Mutating a minibinder against a Leptolyngbyaceae peptidase A2 domain-containing protein

Target sequence: MSSKSIYRLQRYGTLFILRAVVMGETEDSRVLRLLVDTGSSFTVLSATILREIGCQADLSTRKISIMAAGGMIQAPTLQVPSFHCLGQQVENFRAIALDLPFNPLVNGLLGVDFLDRCGAVIDIKKSEIRVQPE

Starting minibinder, 68 residues: PPSEEEIQDLIDFLVEYARLKQRYIGKRRRMTDEEIRALLRKEVRVFFPGLSPAEVEDLVDKVMARLQ

Computed backbone of the complex, before any changes:
Amino acid sequence: MSSKSIYRLQRYGTLFILRAVVMGETEDSRVLRLLVDTGSSFTVLSATILREIGCQADLSTRKISIMAAGGMIQAPTLQVPSFHCLGQQVENFRAIALDLPFNPLVNGLLGVDFLDRCGAVIDIKKSEIRVQPE
Amino acid sequence: PPSEEEIQDLIDFLVEYARLKQRYIGKRRRMTDEEIRALLRKEVRVFFPGLSPAEVEDLVDKVMARLQ
Repeated sequence: MSSKSIYRLQRYGTLFILRAVVMGETEDSRVLRLLVDTGSSFTVLSATILREIGCQADLSTRKISIMAAGGMIQAPTLQVPSFHCLGQQVENFRAIALDLPFNPLVNGLLGVDFLDRCGAVIDIKKSEIRVQPE
Repeated sequence: PPSEEEIQDLIDFLVEYARLKQRYIGKRRRMTDEEIRALLRKEVRVFFPGLSPAEVEDLVDKVMARLQ
């Protein structure tokens, strides 16, 4: 359990980026660089990285329609065994598995689904995010 | 090149990452120091791909010292 409530965001121009960890079923894990995105209802994680930790779509995988820059697309959702971000560890975390083609610095989007869970307050001037401790 | 603040932020995060990973695995086995170093090298190279091998090892050493 983390008692930390304030996390520094990495600022790249107008983009705010933070790090998160995904854990697979075995000992596989990766660090993700996520764009903090209040315009996204759902958290999106790199499909390529999820595959590296053993999380990949198949024919039975649930898909949802999402609005992307070029219009509506179908994207799979996957459960990740463990997701750690902003001092919270969420088991069996469900996220959209999609590769973002525009930015090599970013492996996904941290969406409102997660930000709301942790009671996030974003301080743009200080480049910080305040969360409620677990 | 990464700023000193960016380097320190990554070091702080990697300390927490190593601890989280050990907790996640810890019921089954304990990671060796070499396994932890390999985990850290992978992430340092991903986040700061322009660093020389010596610079990567210096960062890994700083993280390892914090884990002691």

The site lies on the target's strands and an adjoining loop. Its Val21, Met23 and Val31 form a hydrophobic patch, bordered by Arg8, Arg19, Arg30 and Arg33, the polar Ser29, Ser82 and His84, and the loop's acidic Glu27. The binder meets this surface mainly with helix 1, supported by helix 2 and the loop between them.

All structures and binding effects described here are predicted by computation, not measured. Each variant is made from and compared with the baseline, the best design up to that point.

1. Asp9→Leu in helix 1, with Val46→Ile in helix 2, is predicted to impair binding severely. Leu9 still lies against target Arg8 but cannot form the aspartate's salt bridge, while position 46 only grazes the target with either side chain. Binder Glu43 also loses its salt bridge to target Arg30 and its hydrogen bond to the target's Val31 backbone. These polar losses may explain the decline, though neither mutation is tested alone.

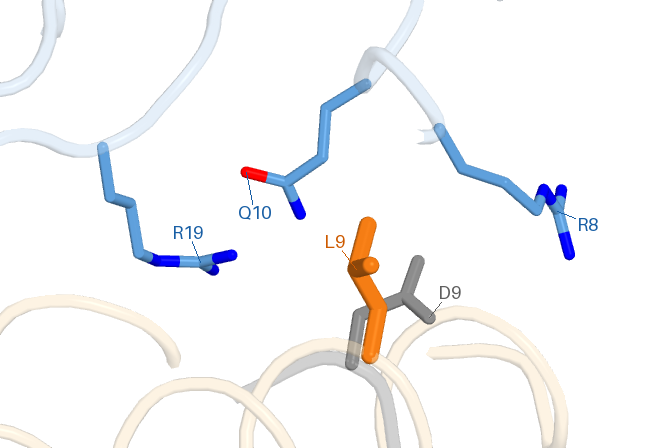
Asp9→Leu, with the old side chain in gray, the new one in orange, and target Arg8, Gln10 and Arg19 in blue. Here and below, any dashes link polar atoms that lie close in one sampled model; some don't hold up in repeat predictions, and the text doesn't count them.

2. Glu5→Asp, Leu20→Ser and Tyr24→Leu, all in helix 1, are expected to hurt binding badly. In the baseline, Glu5 pairs with target Arg8, Leu20 covers target Val21, Met23 and His84, and Tyr24 rests on target Met23 and Ser82 while hydrogen bonding to the Gly24 backbone. The variant has no reliable placement, so its contacts are unknown. Smaller side chains plausibly leave the hydrophobic patch poorly covered.

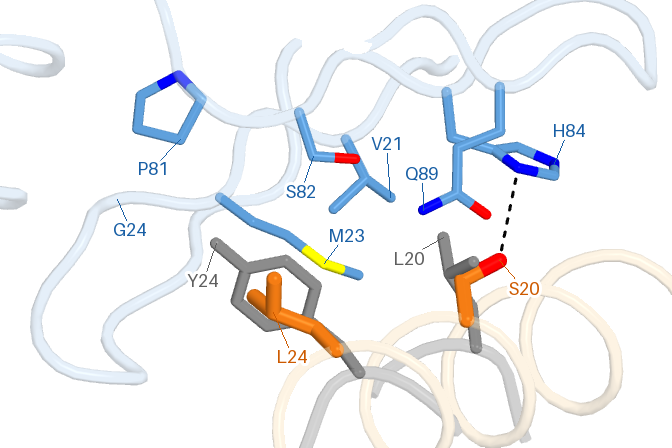
Tyr24→Leu and Leu20→Ser beside target Val21, Met23, Gly24, Ser82 and His84.

3. With Phe13→Trp and Tyr24→Leu, binding is predicted to weaken sharply. Phe13, in helix 1, sits against target Arg19, Val21 and Val31, and no dependable complex emerges for the variant. Tryptophan may be too bulky there, but losing the aromatic ring at position 24 could equally be responsible.

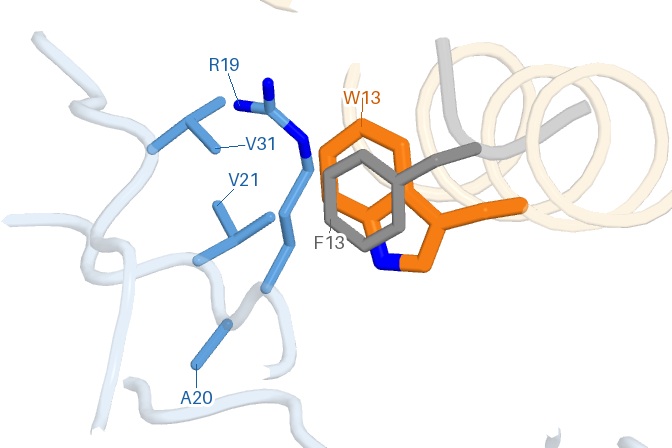
Phe13→Trp among target Arg19, Ala20, Val21 and Val31.

4. Lys42→His and Glu43→Asp, in helix 2, are predicted to impair binding. Histidine removes a positive charge close to target Arg30 but finds no lasting contact. The shorter Asp43 gives up the salt bridge to target Arg30, along with the packing and backbone hydrogen bond at Val31, and merely brushes target Ser29. Binder Phe47 also leaves target Arg19, suggesting that helix 2 is less firmly seated.

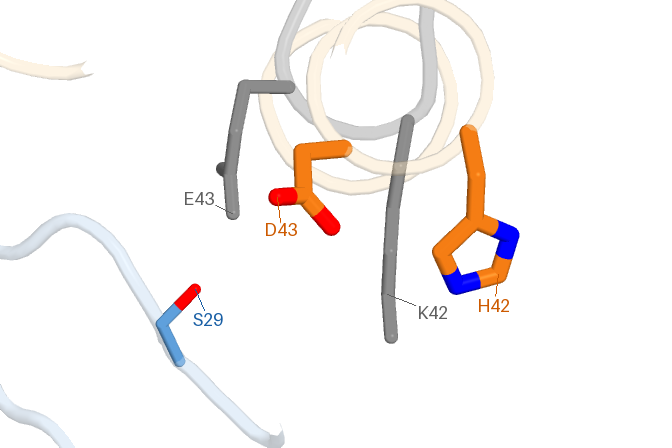
Glu43→Asp and Lys42→His with target Ser29, the old binder superimposed on the new pose.

5. Leu10→Gln in helix 1 and Arg29→Tyr in the loop are expected to hurt binding. Gln10 trades packing on target Arg19 for a hydrogen bond, while uncharged Tyr29 loses the salt bridge to target Glu27 and makes no steady replacement. Binder Leu20 also slips off target Val21 and Met23, and binder Tyr24 off target Ser82. The new hydrogen bond and added packing of binder Asp9 on target Arg8 apparently do not compensate.

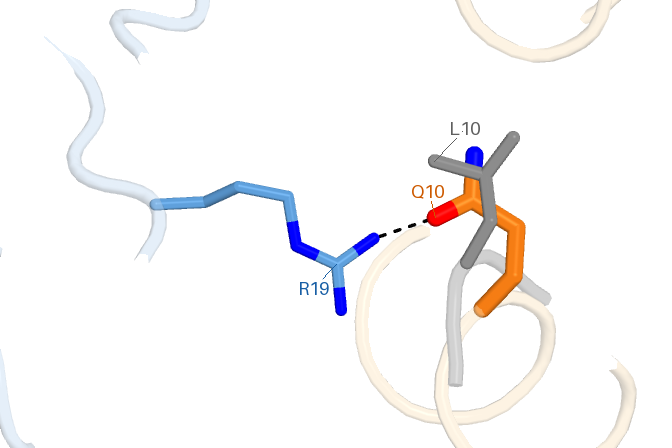
Leu10→Gln next to target Arg19.

6. Leu10→Met with Phe13→Ile is predicted to weaken binding greatly. Both original residues touch target Arg19, and Phe13 also covers target Val21 and Val31. The variant cannot be positioned with confidence. A branched isoleucine may be a poor substitute for a broad, flat ring, although methionine's share is unknown.

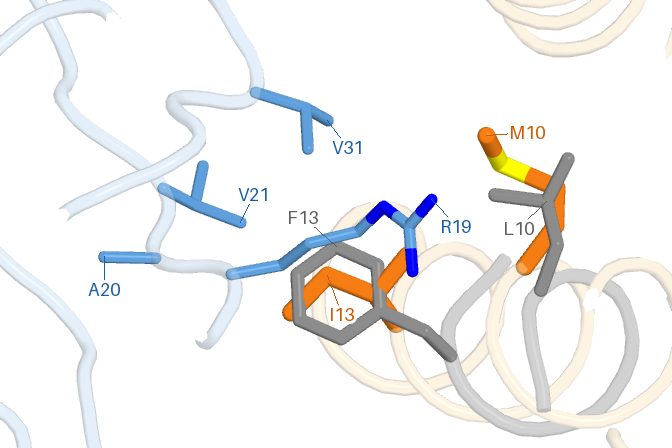
Phe13→Ile and Leu10→Met with target Arg19, Val21 and Val31.

7. Glu5→Gln and Tyr24→Trp are predicted to improve binding, and this variant replaces the starting design as the baseline. Gln5 rests against target Arg8 without the former salt bridge. Trp24 keeps tyrosine's contacts with target Met23, Ser82 and the Gly24 backbone, and also reaches Pro81. Binder Glu16 gains packing and a hydrogen bond with target His84, while binder Leu20 leaves target Val21 and Met23, and binder Lys42 stops leaning on target Arg30. The larger ring's coverage is a plausible cause, but the mutations are not separated.

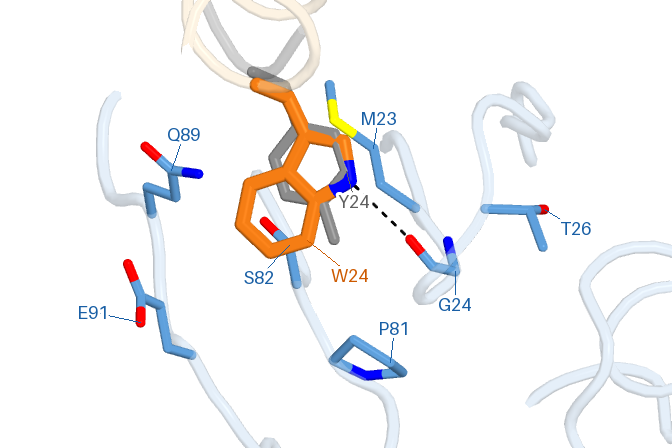
Tyr24→Trp amid target Met23, Gly24, Thr26, Pro81 and Ser82.

8. Leu20→Gln plus Glu43→Arg is expected to hurt binding severely. In this baseline, Leu20 lies against target His84 and Glu43 against target Val31. No trustworthy arrangement is found for the variant. Arginine would add positive charge near target Arg30, and glutamine would make a hydrophobic contact polar, so either could be at fault.

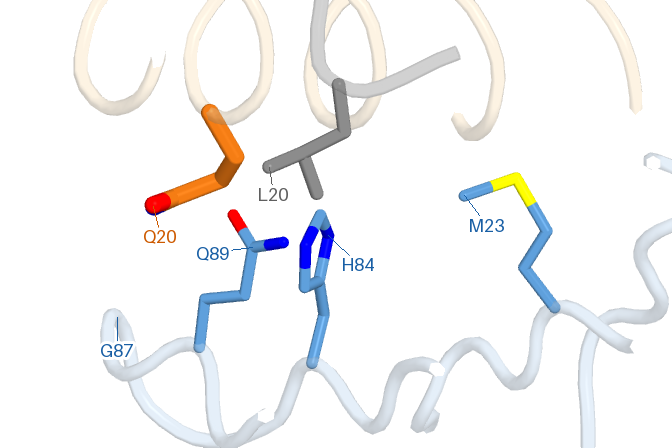
Leu20→Gln near target Met23, His84 and Gln89.

9. Leu20→Val and Glu43→Asp leave predicted binding about the same and are not carried forward. Val20 keeps target His84 and picks up Met23, Asp43 only skims target Val31, and binder Trp24 gains contact with target Glu91. Aspartate may cost less than in variant 4 because Glu43 now contributes only packing, or valine may offset the loss.

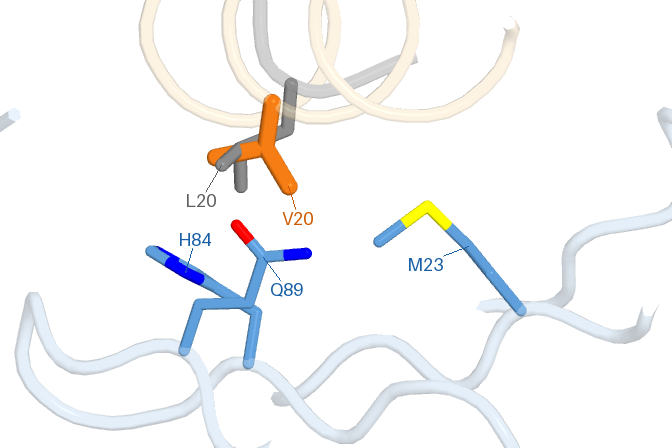
Leu20→Val with target Met23, His84 and Gln89.

10. Glu16→Gln and Tyr17→Arg, in helix 1, are predicted to impair binding greatly. Glu16 hydrogen bonds to target His84, while Tyr17 covers target Val21 and Val31 and hydrogen bonds to Ser29. The variant's position is uncertain. Putting a charge over those valines in place of a ring is a likely problem, though the change at position 16 may contribute.

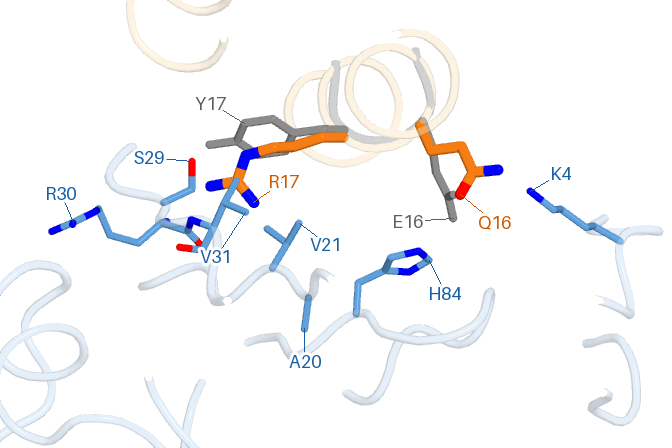
Tyr17→Arg and Glu16→Gln, overlaid on the earlier design's pose, with target Val21, Ser29, Val31 and His84.

11. Phe13→Thr, Leu20→Thr and Ile25→His are together predicted to weaken binding sharply. Along helix 1, the original residues meet the target's valine patch, His84 and Glu27, respectively. The variant yields no convincing complex, possibly because the small, polar threonines remove too much hydrophobic surface.

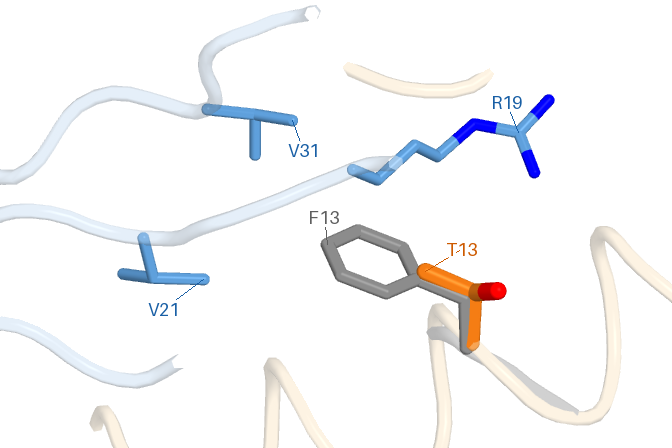
Phe13→Thr, overlaid on the earlier design's pose, with target Arg19, Val21 and Val31.

12. Combining Asp9→Met with Phe13→Tyr is expected to hurt binding badly. The new contacts cannot be reliably assigned. Methionine lacks the charge for Asp9's salt bridge to target Arg8, and tyrosine adds a hydroxyl where Phe13 meets target Arg19, Val21 and Val31. Since variant 1 also suffers when Asp9 is removed, tyrosine cannot be singled out.

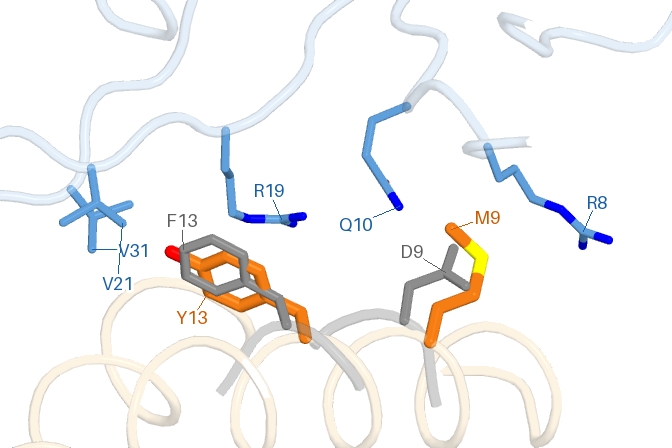
Phe13→Tyr and Asp9→Met beside target Arg8, Arg19, Val21 and Val31.

13. Ser3→Thr in the N-terminal loop and Ile25→Val in helix 1 are predicted to strengthen binding, and both join the baseline. Position 3 has no stable target contact before or after, and Val25 touches target Glu27 as isoleucine does. Elsewhere, binder Lys27 gains a salt bridge to target Glu91, and binder Lys21 loses packing on target Ser29. The new bridge may help; the mutated residues' own contacts do not explain the gain.

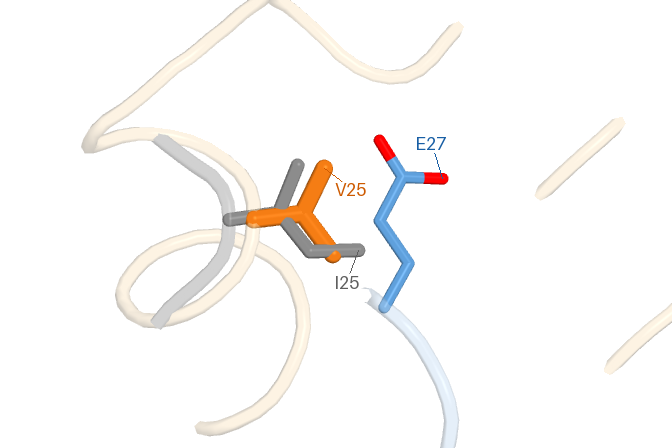
Ile25→Val next to target Glu27.

14. Glu16→Ala, Leu20→Arg and Lys42→Arg are predicted to impair binding severely. Glu16 and Leu20 both engage target His84 in the baseline, and the variant has no well-defined placement. Alanine cannot keep the side-chain hydrogen bond, Arg20 brings charge to a packing position, and Arg42 retains the positive charge near target Arg30. Disruption around target His84 is a reasonable guess at the cause.

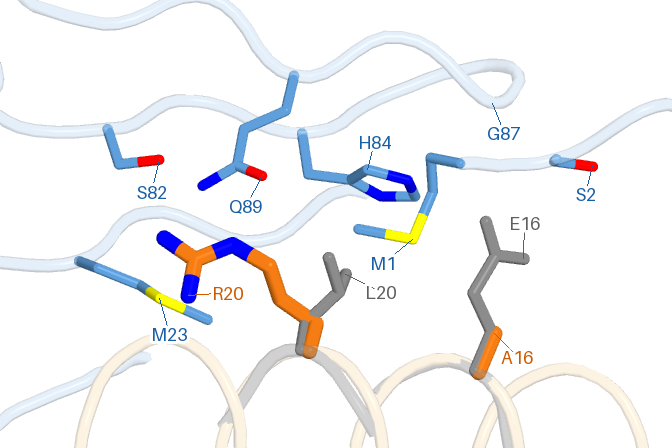
Leu20→Arg and Glu16→Ala, overlaid on the earlier design's pose, with target Met23, Ser82, His84 and Gln89.

15. Gln22→Arg in helix 1, Phe47→Gln in helix 2 and Phe48→Leu just beyond it are expected to help binding, and all enter the baseline. Only position 47 steadily touches the target. Phenylalanine lies across target Arg19, Val31 and Arg33, whereas glutamine both rests on Arg19 and hydrogen bonds to it. Binder Lys21 also regains packing on target Ser29. An amide may suit this arginine-rich edge better, though the other mutations could act indirectly.

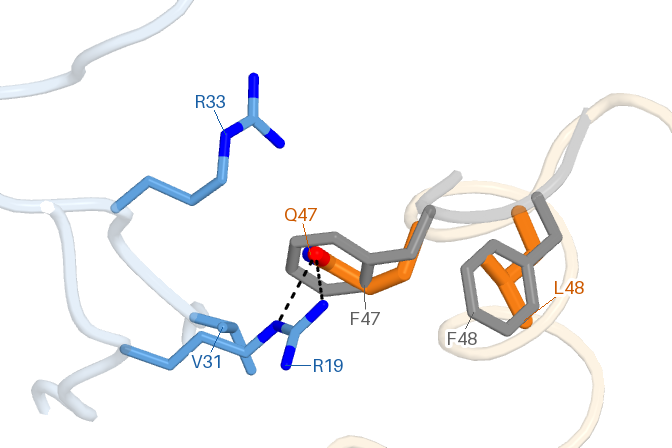
Phe47→Gln and Phe48→Leu with target Arg19, Val31 and Arg33.

16. With Arg29→Tyr and Glu43→Ile, binding is predicted to weaken greatly. Ile43 preserves contact with target Val31, but Tyr29 makes only glancing contact with target Glu27 in place of a salt bridge. Binder Trp24 loses a hydrogen bond to the target's Thr26 backbone, and binder Lys21 its packing on target Ser29. Together with variant 5, this suggests that the arginine helps hold the target's loop.

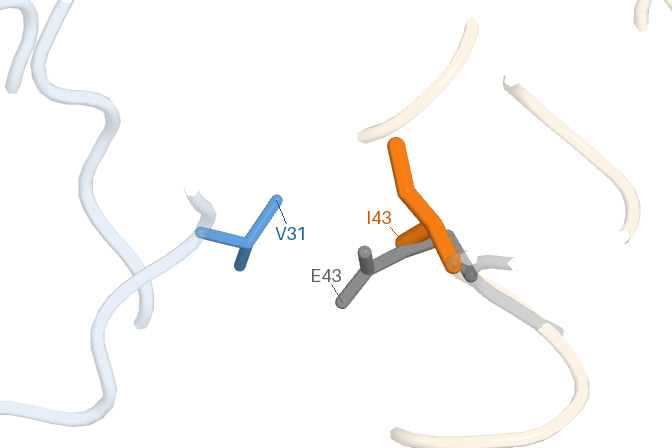
Glu43→Ile beside target Val31.

17. Asp9→Glu and Val25→Asn are expected to hurt binding severely. Glu9 keeps the salt bridge to target Arg8 and adds packing, and Asn25 still touches target Glu27, so the contacts do not account for the drop. Asparagine's low helix propensity is one possible factor.

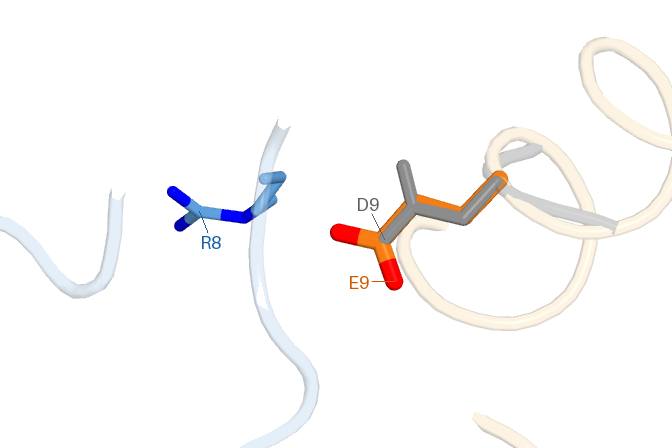
Asp9→Glu next to target Arg8.

The best design is variant 15, which is predicted to bind far better than the start and has a confidently modelled interface. It carries Ser3→Thr, Glu5→Gln, Gln22→Arg, Tyr24→Trp, Ile25→Val, Phe47→Gln and Phe48→Leu.

Final sequence: PPTEQEIQDLIDFLVEYARLKRRWVGKRRRMTDEEIRALLRKEVRVQLPGLSPAEVEDLVDKVMARLQ

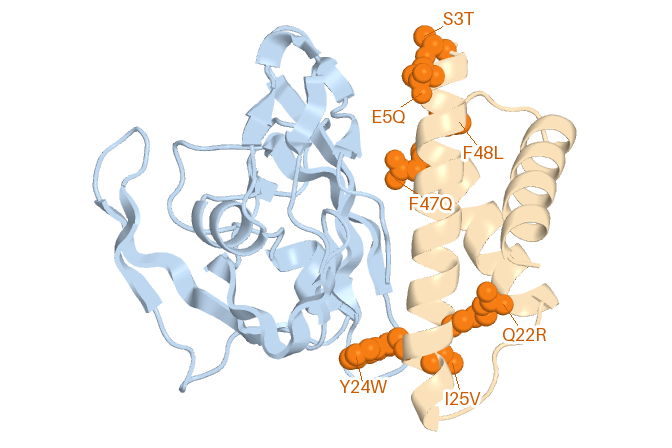
The whole final complex, with the target in pale blue, the binder in pale orange, and side chains that differ from the start as orange spheres.

The predictions favor a binder whose first helix presents an aromatic face: Phe13 and Tyr17 over target Val21 and Val31, and Trp24 against target Met23, Pro81 and Ser82, with hydrogen bonds to the target's loop backbone. Between them, binder position 20 suits an aliphatic residue, leucine or valine, against target His84. Valine serves at position 25, beside target Glu27.

Around that core, the predictions favor complementary charges, with binder Asp9, Lys27 and Arg29 facing target Arg8, Glu91 and Glu27, respectively. Hydrogen bonds complete the rim, from binder Lys21 to target Ser29 and the Glu27 backbone, and from binder Gln47 to target Arg19. Position 5 does not appear to need a charge.

The changes to avoid are replacing Phe13 or Tyr17, shrinking position 24 to leucine, putting a polar or charged residue at 20, and removing the charge at 9 or 29. Glutamate remains the safest choice at 43. Because every variant combines mutations, each of these preferences is an inference from combined predicted effects.